# Designing a minibinder for a Microgenomates kinase inhibitor

The target is a kinase inhibitor from the Microgenomates group, possibly a single domain of it.

Target sequence: MTPTPTAEKKQDFQLTSSAFDPYQKIPVKYTCDGANTNPPLTILGVPDGTKAFALTMEDPDAPNGTFSHWLIWNIPGDVKEIPSGDSLAGATQGTTSAGKPGYYGPCPPSGIHRYFFTLYALDAQIGLGSGAKKSDLDTVLVGHILGETRLVGVYSR

Starting minibinder sequence: QEEEAAAGEEEDEESERERRERNRKEEILLALMAEGRRLLKDPPTREKMKKLLGLGPDIDPEELIDRIFAIVRKIYEEEEEEERAAQ

Structure prediction before any mutation:
């Protein structure tokens, strides 16, 4: 008699990285002191009905207020992995506090800072043009969020 | 010329000592976070920690960990400021 396969437990919506554990240091290669490319990220437990994702990376510990390091939306809803340095085909990138689109890695002027990678599961692609800023993204996300999860890394120079 | 050289060496040694102490405190903070995250997977331990830190019972596990990090780091940063002001 073959045992019935155990039904896979529905996993909570999570964002993880193979490069660092939560609240541990982001490796130097993903920072302004190294190659300055995004760390690898893994998406788990995607909410039912997800059509797209938005992803932000922010430093709330920056001396002049929250610094936006990475803004992306319309990541396809079937993406499970974001490799380091990936162009994220099909997604749109916004203008960060560094003044340009694209990933800008941790570069704290002093002390140890937290870097919040926040992933939003969305019920539809959103109509927001490339180069938009964090405040523009926040506005258009209202009413579309099916789930939200966060990964926190830290870095000091 | 001799006075300038001595001052430069003394500043270099003091800066290096401060860097090593900062690195040591950071390593302690990161080690505490790794152990704390492991221990706080246990619900009774989470409730005890909320009580000890004067936090409300409704804080979720992820927020609890972040609050612990922020508290410990802030205490550490305040000690550094006080030490610099005393010099």
């Amino acid at each position: 008699m073959t045992p019935t396969p155990t039904a896979e437990k529905k996993q909570d919506f999570q964002l993880t990285s193979s490069a660092f554990d939560p609240y541990q240091k982001i490796p130097v290669k993903y920072t302004c002191d190294g190659a300055n490319t995004n760390p690898p990220l893994t998406i788990l437990g995607v909410p039912d009905g997800t059509k797209a994702f938005a992803l932000t990376m922010e430093d709330p510990d920056a001396p002049n207020g929250t610094f936006s390091h990475w803004l992306i939306w319309n990541i396809p809803g079937d993406v499970k992995e974001i490799p380091s340095g990936d162009s994220l085909a099909g997604a749109t990138q916004g203008t960060t506090s560094a003044g340009k689109p694209g990933y800008y890695g941790p570069c704290p002027p002093s002390g140890i800072h937290r870097y919040f990678f926040t992933l939003y599961a969305l019920d539809a692609q959103i109509g927001l043009g490339s180069g938009a800023k964090k405040s523009d993204l926040d506005t258009v996300l209202v009413g579309h969020i099916l789930g939200e999860t966060r990964l926190v890394g830290v870095y000091s120079r | 010329q001799e006075e300038e050289a001595a001052a430069g060496e003394e500043e270099d040694e003091e800066s290096e000592r401060e860097r090593r102490e900062r690195n040591r405190k950071e390593e302690i903070l990161l080690a505490l976070m790794a152990e704390g995250r492991r221990l706080l997977k246990d619900p009774p331990t989470r409730e005890k920690m909320k009580k000890l830190l004067g936090l409300g019972p409704d804080i979720d596990p992820e927020e609890l960990i972040d609050r612990i990090f922020a508290i410990v780091r802030k205490i550490y940063e305040e000690e550094e400021e006080e030490e610099r002001a005393a010099q």

All structures and binding effects described here come from computation, not from measurement.

## The hydrophobic contacts around target Ile112

Q: In the binder's third helix, Phe69 rests against the target's Tyr23, Ile112, Arg114 and Val154. What does F69Y do?

A: It is predicted to diminish binding. Tyr69 loses contact with Ile112, as does the binder's Arg73. The added hydroxyl probably fits poorly in this largely hydrophobic spot. The starting design remains the reference, the best design so far.

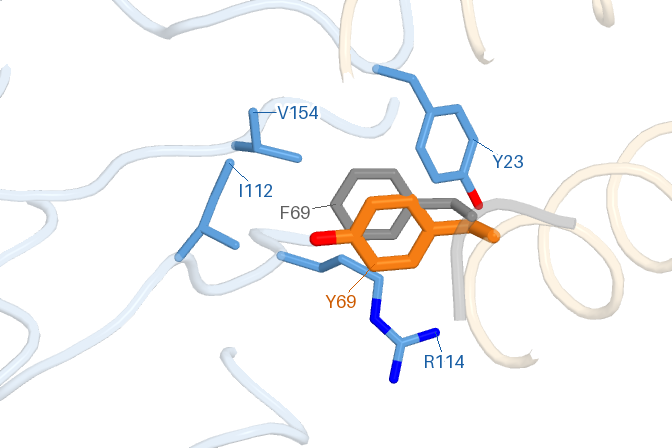
F69Y beside target Tyr23, Ile112, Arg114 and Val154, with the old side chain in gray, the new one in orange and target residues in blue. Here and below, any dashes link polar atoms that lie close in one sampled model; some don't hold up in repeat predictions, and the text doesn't count them.

Q: Leu29, in the binder's first helix, also leans on target Ile112. How does L29R fare?

A: Predicted binding diminishes sharply, and the mutant cannot be placed reliably on the target. A long, charged arginine is likely a poor partner for isoleucine's hydrocarbon side chain.

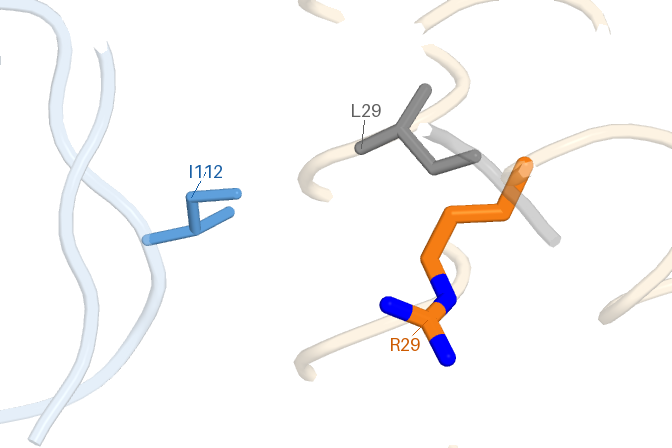
L29R with target Ile112.

## The first helix, its leading loop and target residues 22 to 25

Q: Binder Ala7 sits in a loop with no lasting target contact, while Leu30 lies against target Gln24 and Lys25 and makes a backbone hydrogen bond with Gln24. What follows from A7G with L30V?

A: The pair is predicted to diminish binding greatly, leaving no dependable binding mode. Leu30's location makes its mutation the likelier cause, though this mutant cannot separate the two.

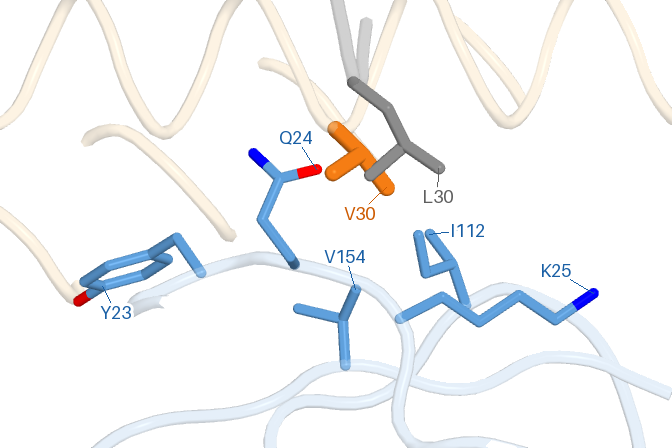
L30V with target Tyr23, Gln24, Lys25, Ile112 and Val154.

Q: What about L30V alone, at that same contact with Gln24 and Lys25?

A: Again, predicted binding diminishes steeply and the complex is uncertain, so A7G is not needed for the loss. Valine is shorter than leucine and branches next to the backbone, which may cost both reach and helix stability.

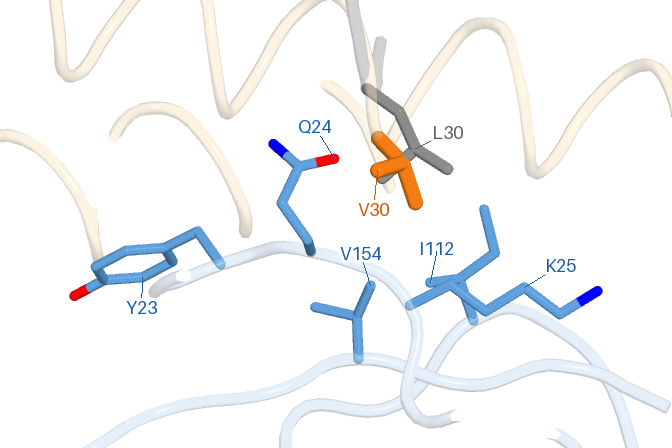
L30V alone, among target Tyr23, Gln24, Lys25, Ile112 and Val154.

Q: Binder loop residues Glu3 and Gly8 have no stable contact with the target. Do E3P and G8A matter?

A: Predicted binding is essentially unchanged. Both new residues should restrict the backbone, but neither engages the target, and the reference stays as it is.

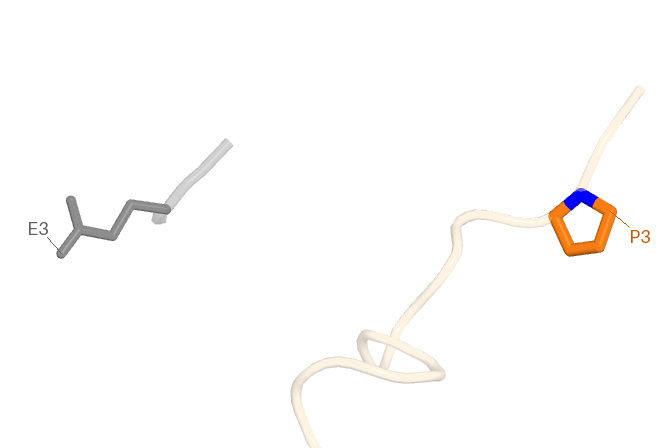
E3P, with the old binder overlaid on the new pose and no target residue near enough to draw.

Q: Arg37, in the binder's first helix, touches target Pro22. What is the effect of R37I?

A: This mutation is predicted to boost binding, and the mutant becomes the reference. Ile37 contacts both Pro22 and Tyr23, whose rings plausibly suit a compact hydrophobic group better than a flexible, charged one. Elsewhere, binder Asp66 gains contact with target Phe116, and binder Arg73 settles against Asp61 and away from the like-charged Arg114, although binder Ile65 loses Tyr23.

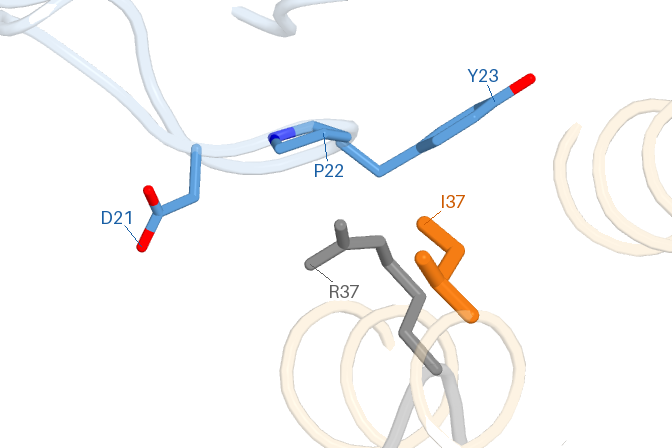
R37I with target Asp21, Pro22 and Tyr23.

Q: Glu2, in the binder's leading loop, makes no regular contact with the target. What does E2P bring?

A: It leaves predicted binding about level and is not kept. Pro2 also stays off the interface, which probably explains why the lost charge matters so little.

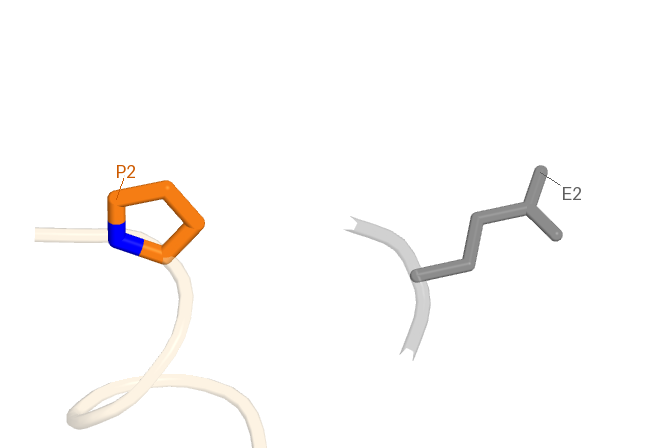
E2P, with the old binder superimposed on the new pose and no target residue in drawing range.

Q: With Ile37 in place, binder Leu30 keeps its backbone hydrogen bond with Gln24 and now touches target Val154. How does L30V behave here?

A: A large drop in binding is predicted, once more without a trustworthy pose. Side-chain shape seems to matter at position 30, since valine is hydrophobic too.

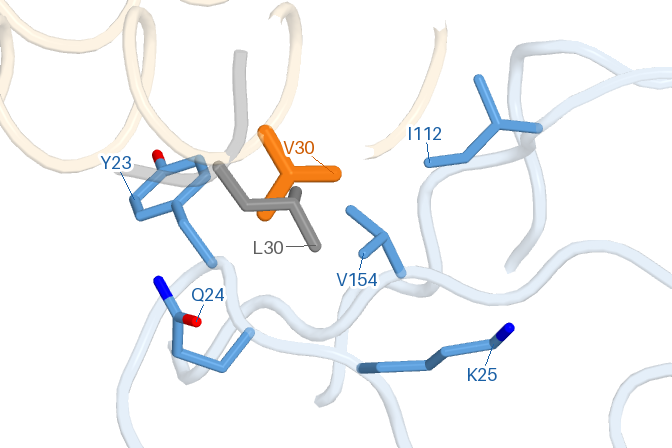
L30V in the Ile37 design, with target Tyr23, Gln24, Lys25, Ile112 and Val154.

## The third helix facing target Arg114, and the surrounding positions

Q: Binder Ala5 has no persistent target contact, and Ala70, in the third helix, only grazes target Arg114. What do A5G and A70Q do together?

A: They are predicted to boost binding, and both enter the reference. Gly5 stays off the interface, while Gln70 lies against Arg114. A longer, uncharged polar side chain could suit that arginine, but neither mutation is tested alone, so the credit belongs to the pair. Binder Ile65 also regains Tyr23, while Asp66 leaves Phe116 and Arg73 shifts back toward Arg114.

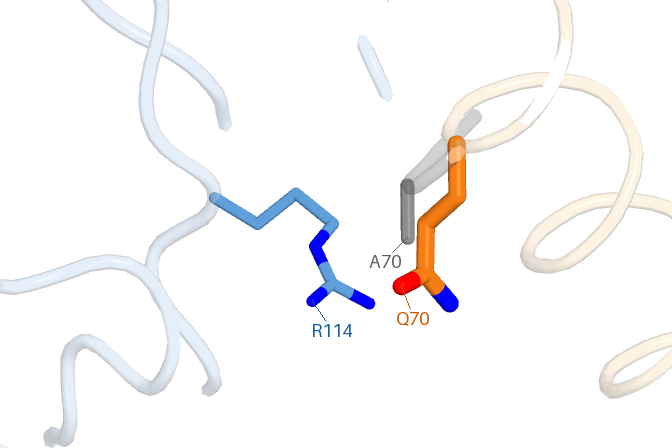
A70Q with target Arg114.

Q: Binder Leu30 now meets target Gln24 and Lys25, and Phe69 spans Tyr23, Ile112, Arg114 and Val154. What happens with L30D and F69D?

A: Binding is predicted to diminish severely, and no convincing complex emerges. Although Lys25 and Arg114 are positively charged, short acidic side chains probably cannot replace the lost hydrophobic packing. Each mutation's share is unknown.

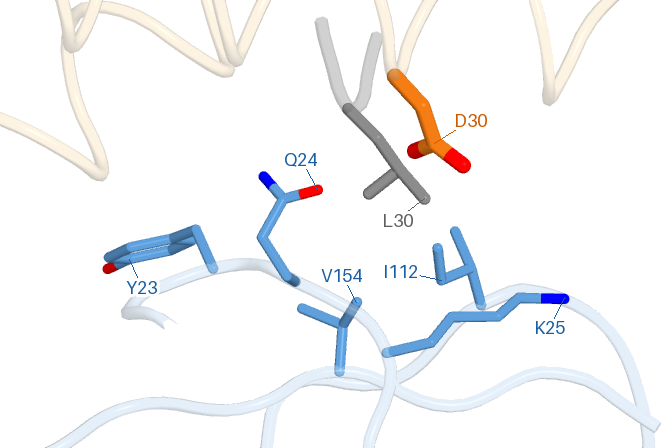
L30D, with the mutant laid onto the earlier pose, beside target Tyr23, Gln24, Lys25, Ile112 and Val154.

Q: Neither binder Glu2 nor Tyr76, farther along the third helix, consistently touches the target. How does E2P with Y76K turn out?

A: The combination greatly diminishes predicted binding. Lys76 reaches target Gly111 and Ile112, while binder Ile37 loses Pro22. Because E2P was neutral in the previous reference, suspicion falls on Y76K. It may put charge against a nonpolar surface or remove a ring that supports the binder's fold.

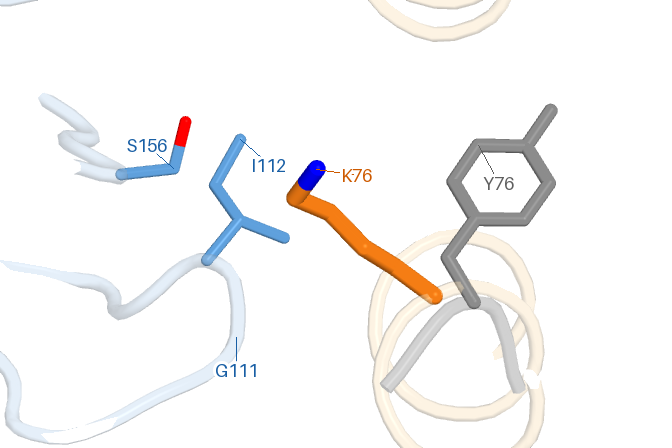
Y76K with target Gly111, Ile112 and Ser156, the old binder overlaid on the new pose.

Q: Glu9, at the start of the binder's first helix, lacks any lasting target contact. Does E9N make a difference?

A: No real change in binding is predicted, and the mutation is dropped. Asn9 does not engage the target either, so charge here seems unimportant.

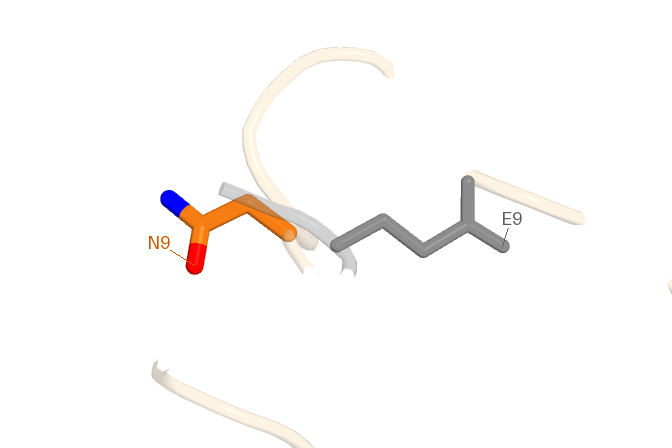
E9N, with no target residue close enough to show.

Q: Binder Arg73 forms a salt bridge with target Asp61, touches Ile112 and hydrogen-bonds to its backbone, all close to the like-charged Arg114. What comes of R73K?

A: The swap is predicted to diminish binding. Lys73 keeps the interactions with Asp61 and Ile112 and avoids Arg114, so the contacts do not explain the loss. Arginine's flat guanidinium group may simply offer better hydrogen-bond geometry.

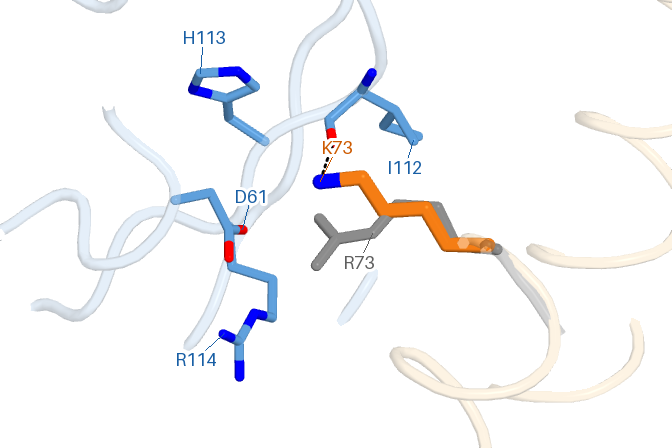
R73K with target Asp61, Ile112, His113 and Arg114.

## The third helix across target Tyr23 and Arg114, and the leading loop

Q: Ile65, in the binder's third helix, sits against target Tyr23, and Phe69 touches Tyr23, Ile112, Arg114 and Val154. What is the result of I65M with F69Y?

A: Together they are predicted to diminish binding markedly. Met65 still meets Tyr23, but Tyr69 gives up Tyr23 and Val154 while forming hydrogen bonds with target Asp61 and the Ile112 backbone. Binder Asp66 loses its hydrogen bond to Tyr23 and its packing with Tyr23 and Arg114. The new polar contacts apparently fail to make up for these losses.

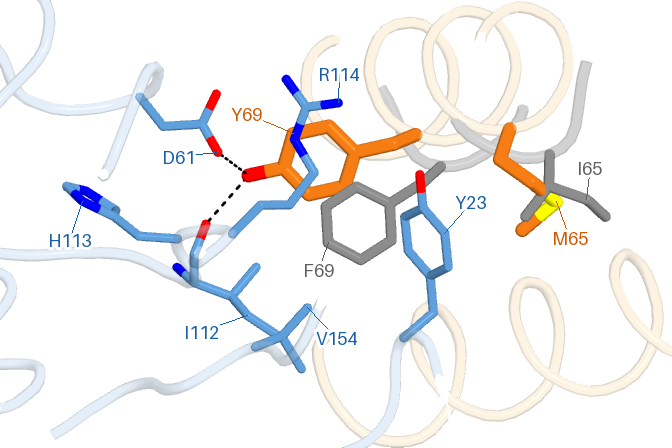
F69Y and I65M with target Tyr23, Asp61, Ile112, His113, Arg114 and Val154.

Q: Binder Gln1 and Gly8 are loop residues without stable target contacts. What do Q1G and G8A change?

A: Predicted binding holds roughly steady, and neither is carried forward. The new residues also stay clear of the target, consistent with a loop that contributes little directly.

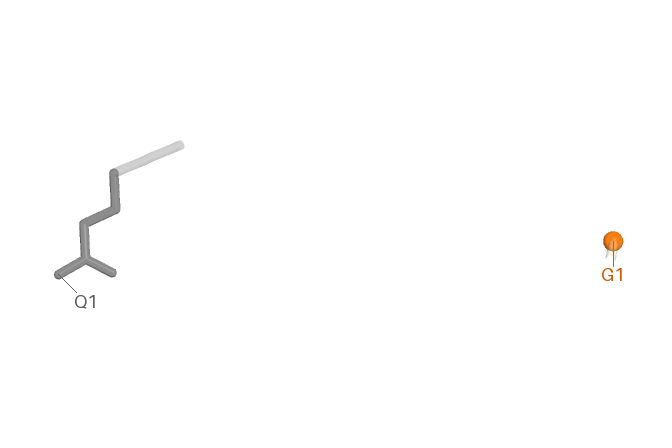
Q1G, with the old binder laid onto the new pose and no target residue near enough to draw.

Q: Binder Gln70 lies along target Arg114. How does Q70P compare?

A: Proline is predicted to diminish binding. It hardly reaches Arg114, and binder Asp66 loses its salt bridge with that residue and its packing with Arg114 and Tyr23, despite gaining a backbone hydrogen bond with Arg114 and contact with Phe116. Proline lacks the amide hydrogen that would normally bond to residue 66 in a helix, so local distortion is a plausible cause.

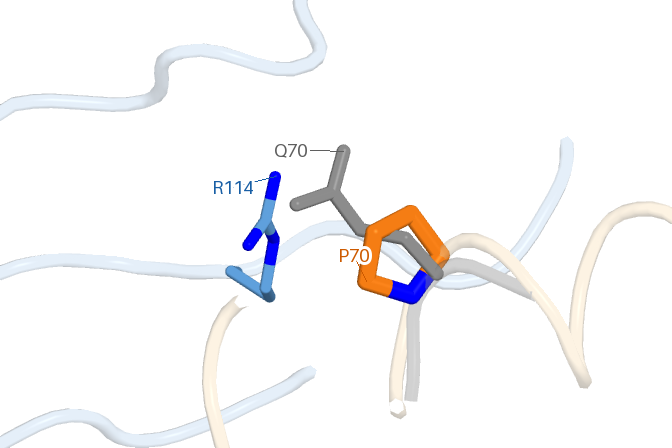
Q70P with target Arg114.

Q: What does I65M do by itself, where binder Ile65 meets target Tyr23?

A: It diminishes predicted binding, though less than it does with F69Y. Met65 keeps the Tyr23 contact, but binder Asp66 again loses its hydrogen bond to Tyr23 and its packing with Tyr23 and Arg114. The stiffer isoleucine may help hold this arrangement together.

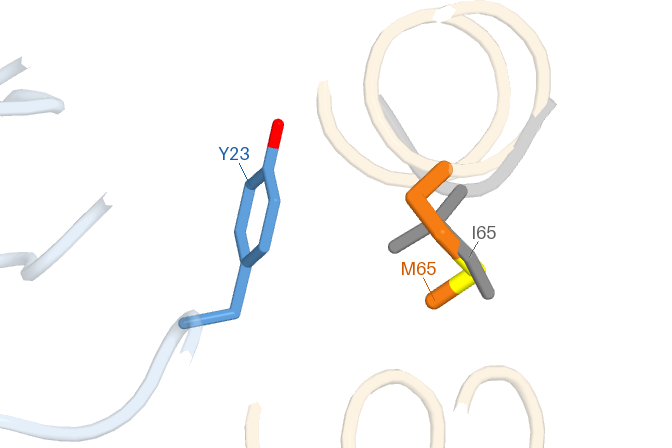
I65M with target Tyr23.

Q: And F69Y by itself in the current reference, where binder Phe69 still contacts target Tyr23, Ile112, Arg114 and Val154?

A: Here it is predicted to diminish binding sharply. Tyr69 misses Ile112, as it did in the starting design, and binder Asp66 packs less well with Arg114. In no mutant does tyrosine retain all of phenylalanine's partners, suggesting that the hydroxyl is hard to accommodate.

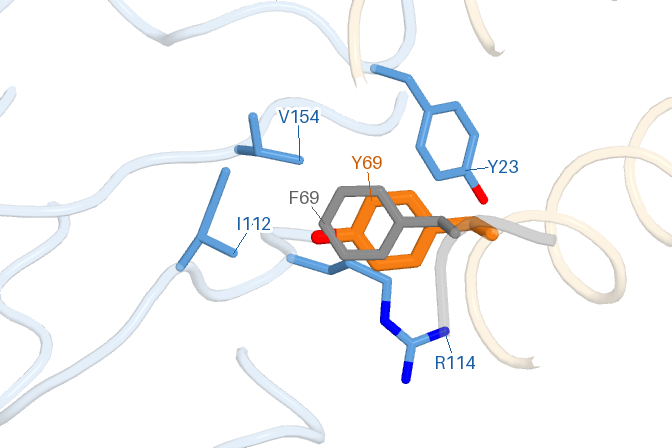
F69Y in the current reference, with target Tyr23, Ile112, Arg114 and Val154.

## The whole interface

The best design carries A5G, R37I and A70Q. It has a confidently modelled interface and is predicted to bind far better than the starting design.

Final minibinder sequence: QEEEGAAGEEEDEESERERRERNRKEEILLALMAEGIRLLKDPPTREKMKKLLGLGPDIDPEELIDRIFQIVRKIYEEEEEEERAAQ

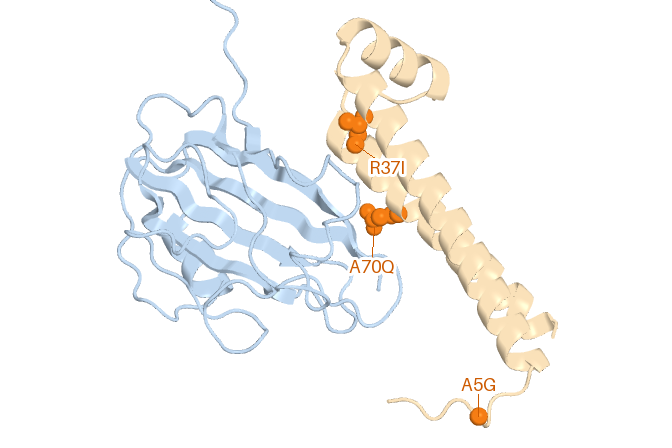
The final complex, with the target in pale blue, the binder in pale orange and side chains that differ from the start as orange spheres.

The predictions favor a hydrophobic center built around the target's Tyr23. On the binder, that means Phe69 spanning Tyr23, Ile112, Arg114 and Val154, Ile65 and Met33 against Tyr23, Ile37 over Pro22 and Tyr23, and Leu30 beside Gln24 and Lys25.

Around this center, they favor matched polar partners. Binder Arg73 serves target Asp61 and the Ile112 backbone, and Gln70, gained together with Gly5, rests on Arg114. Binder Asp66 links Tyr23 and Arg114, while Glu26 pairs with Lys25 and Ser156, although neither of these acidic residues, nor Met33, is tested by mutation.

The predictions argue against arginine at binder position 29, paired aspartates at 30 and 69, proline at 70 and probably lysine at 76. Even the conservative mutations L30V, I65M, F69Y and R73K diminish predicted binding, so the interface appears to depend on precise side-chain shape as well as chemistry.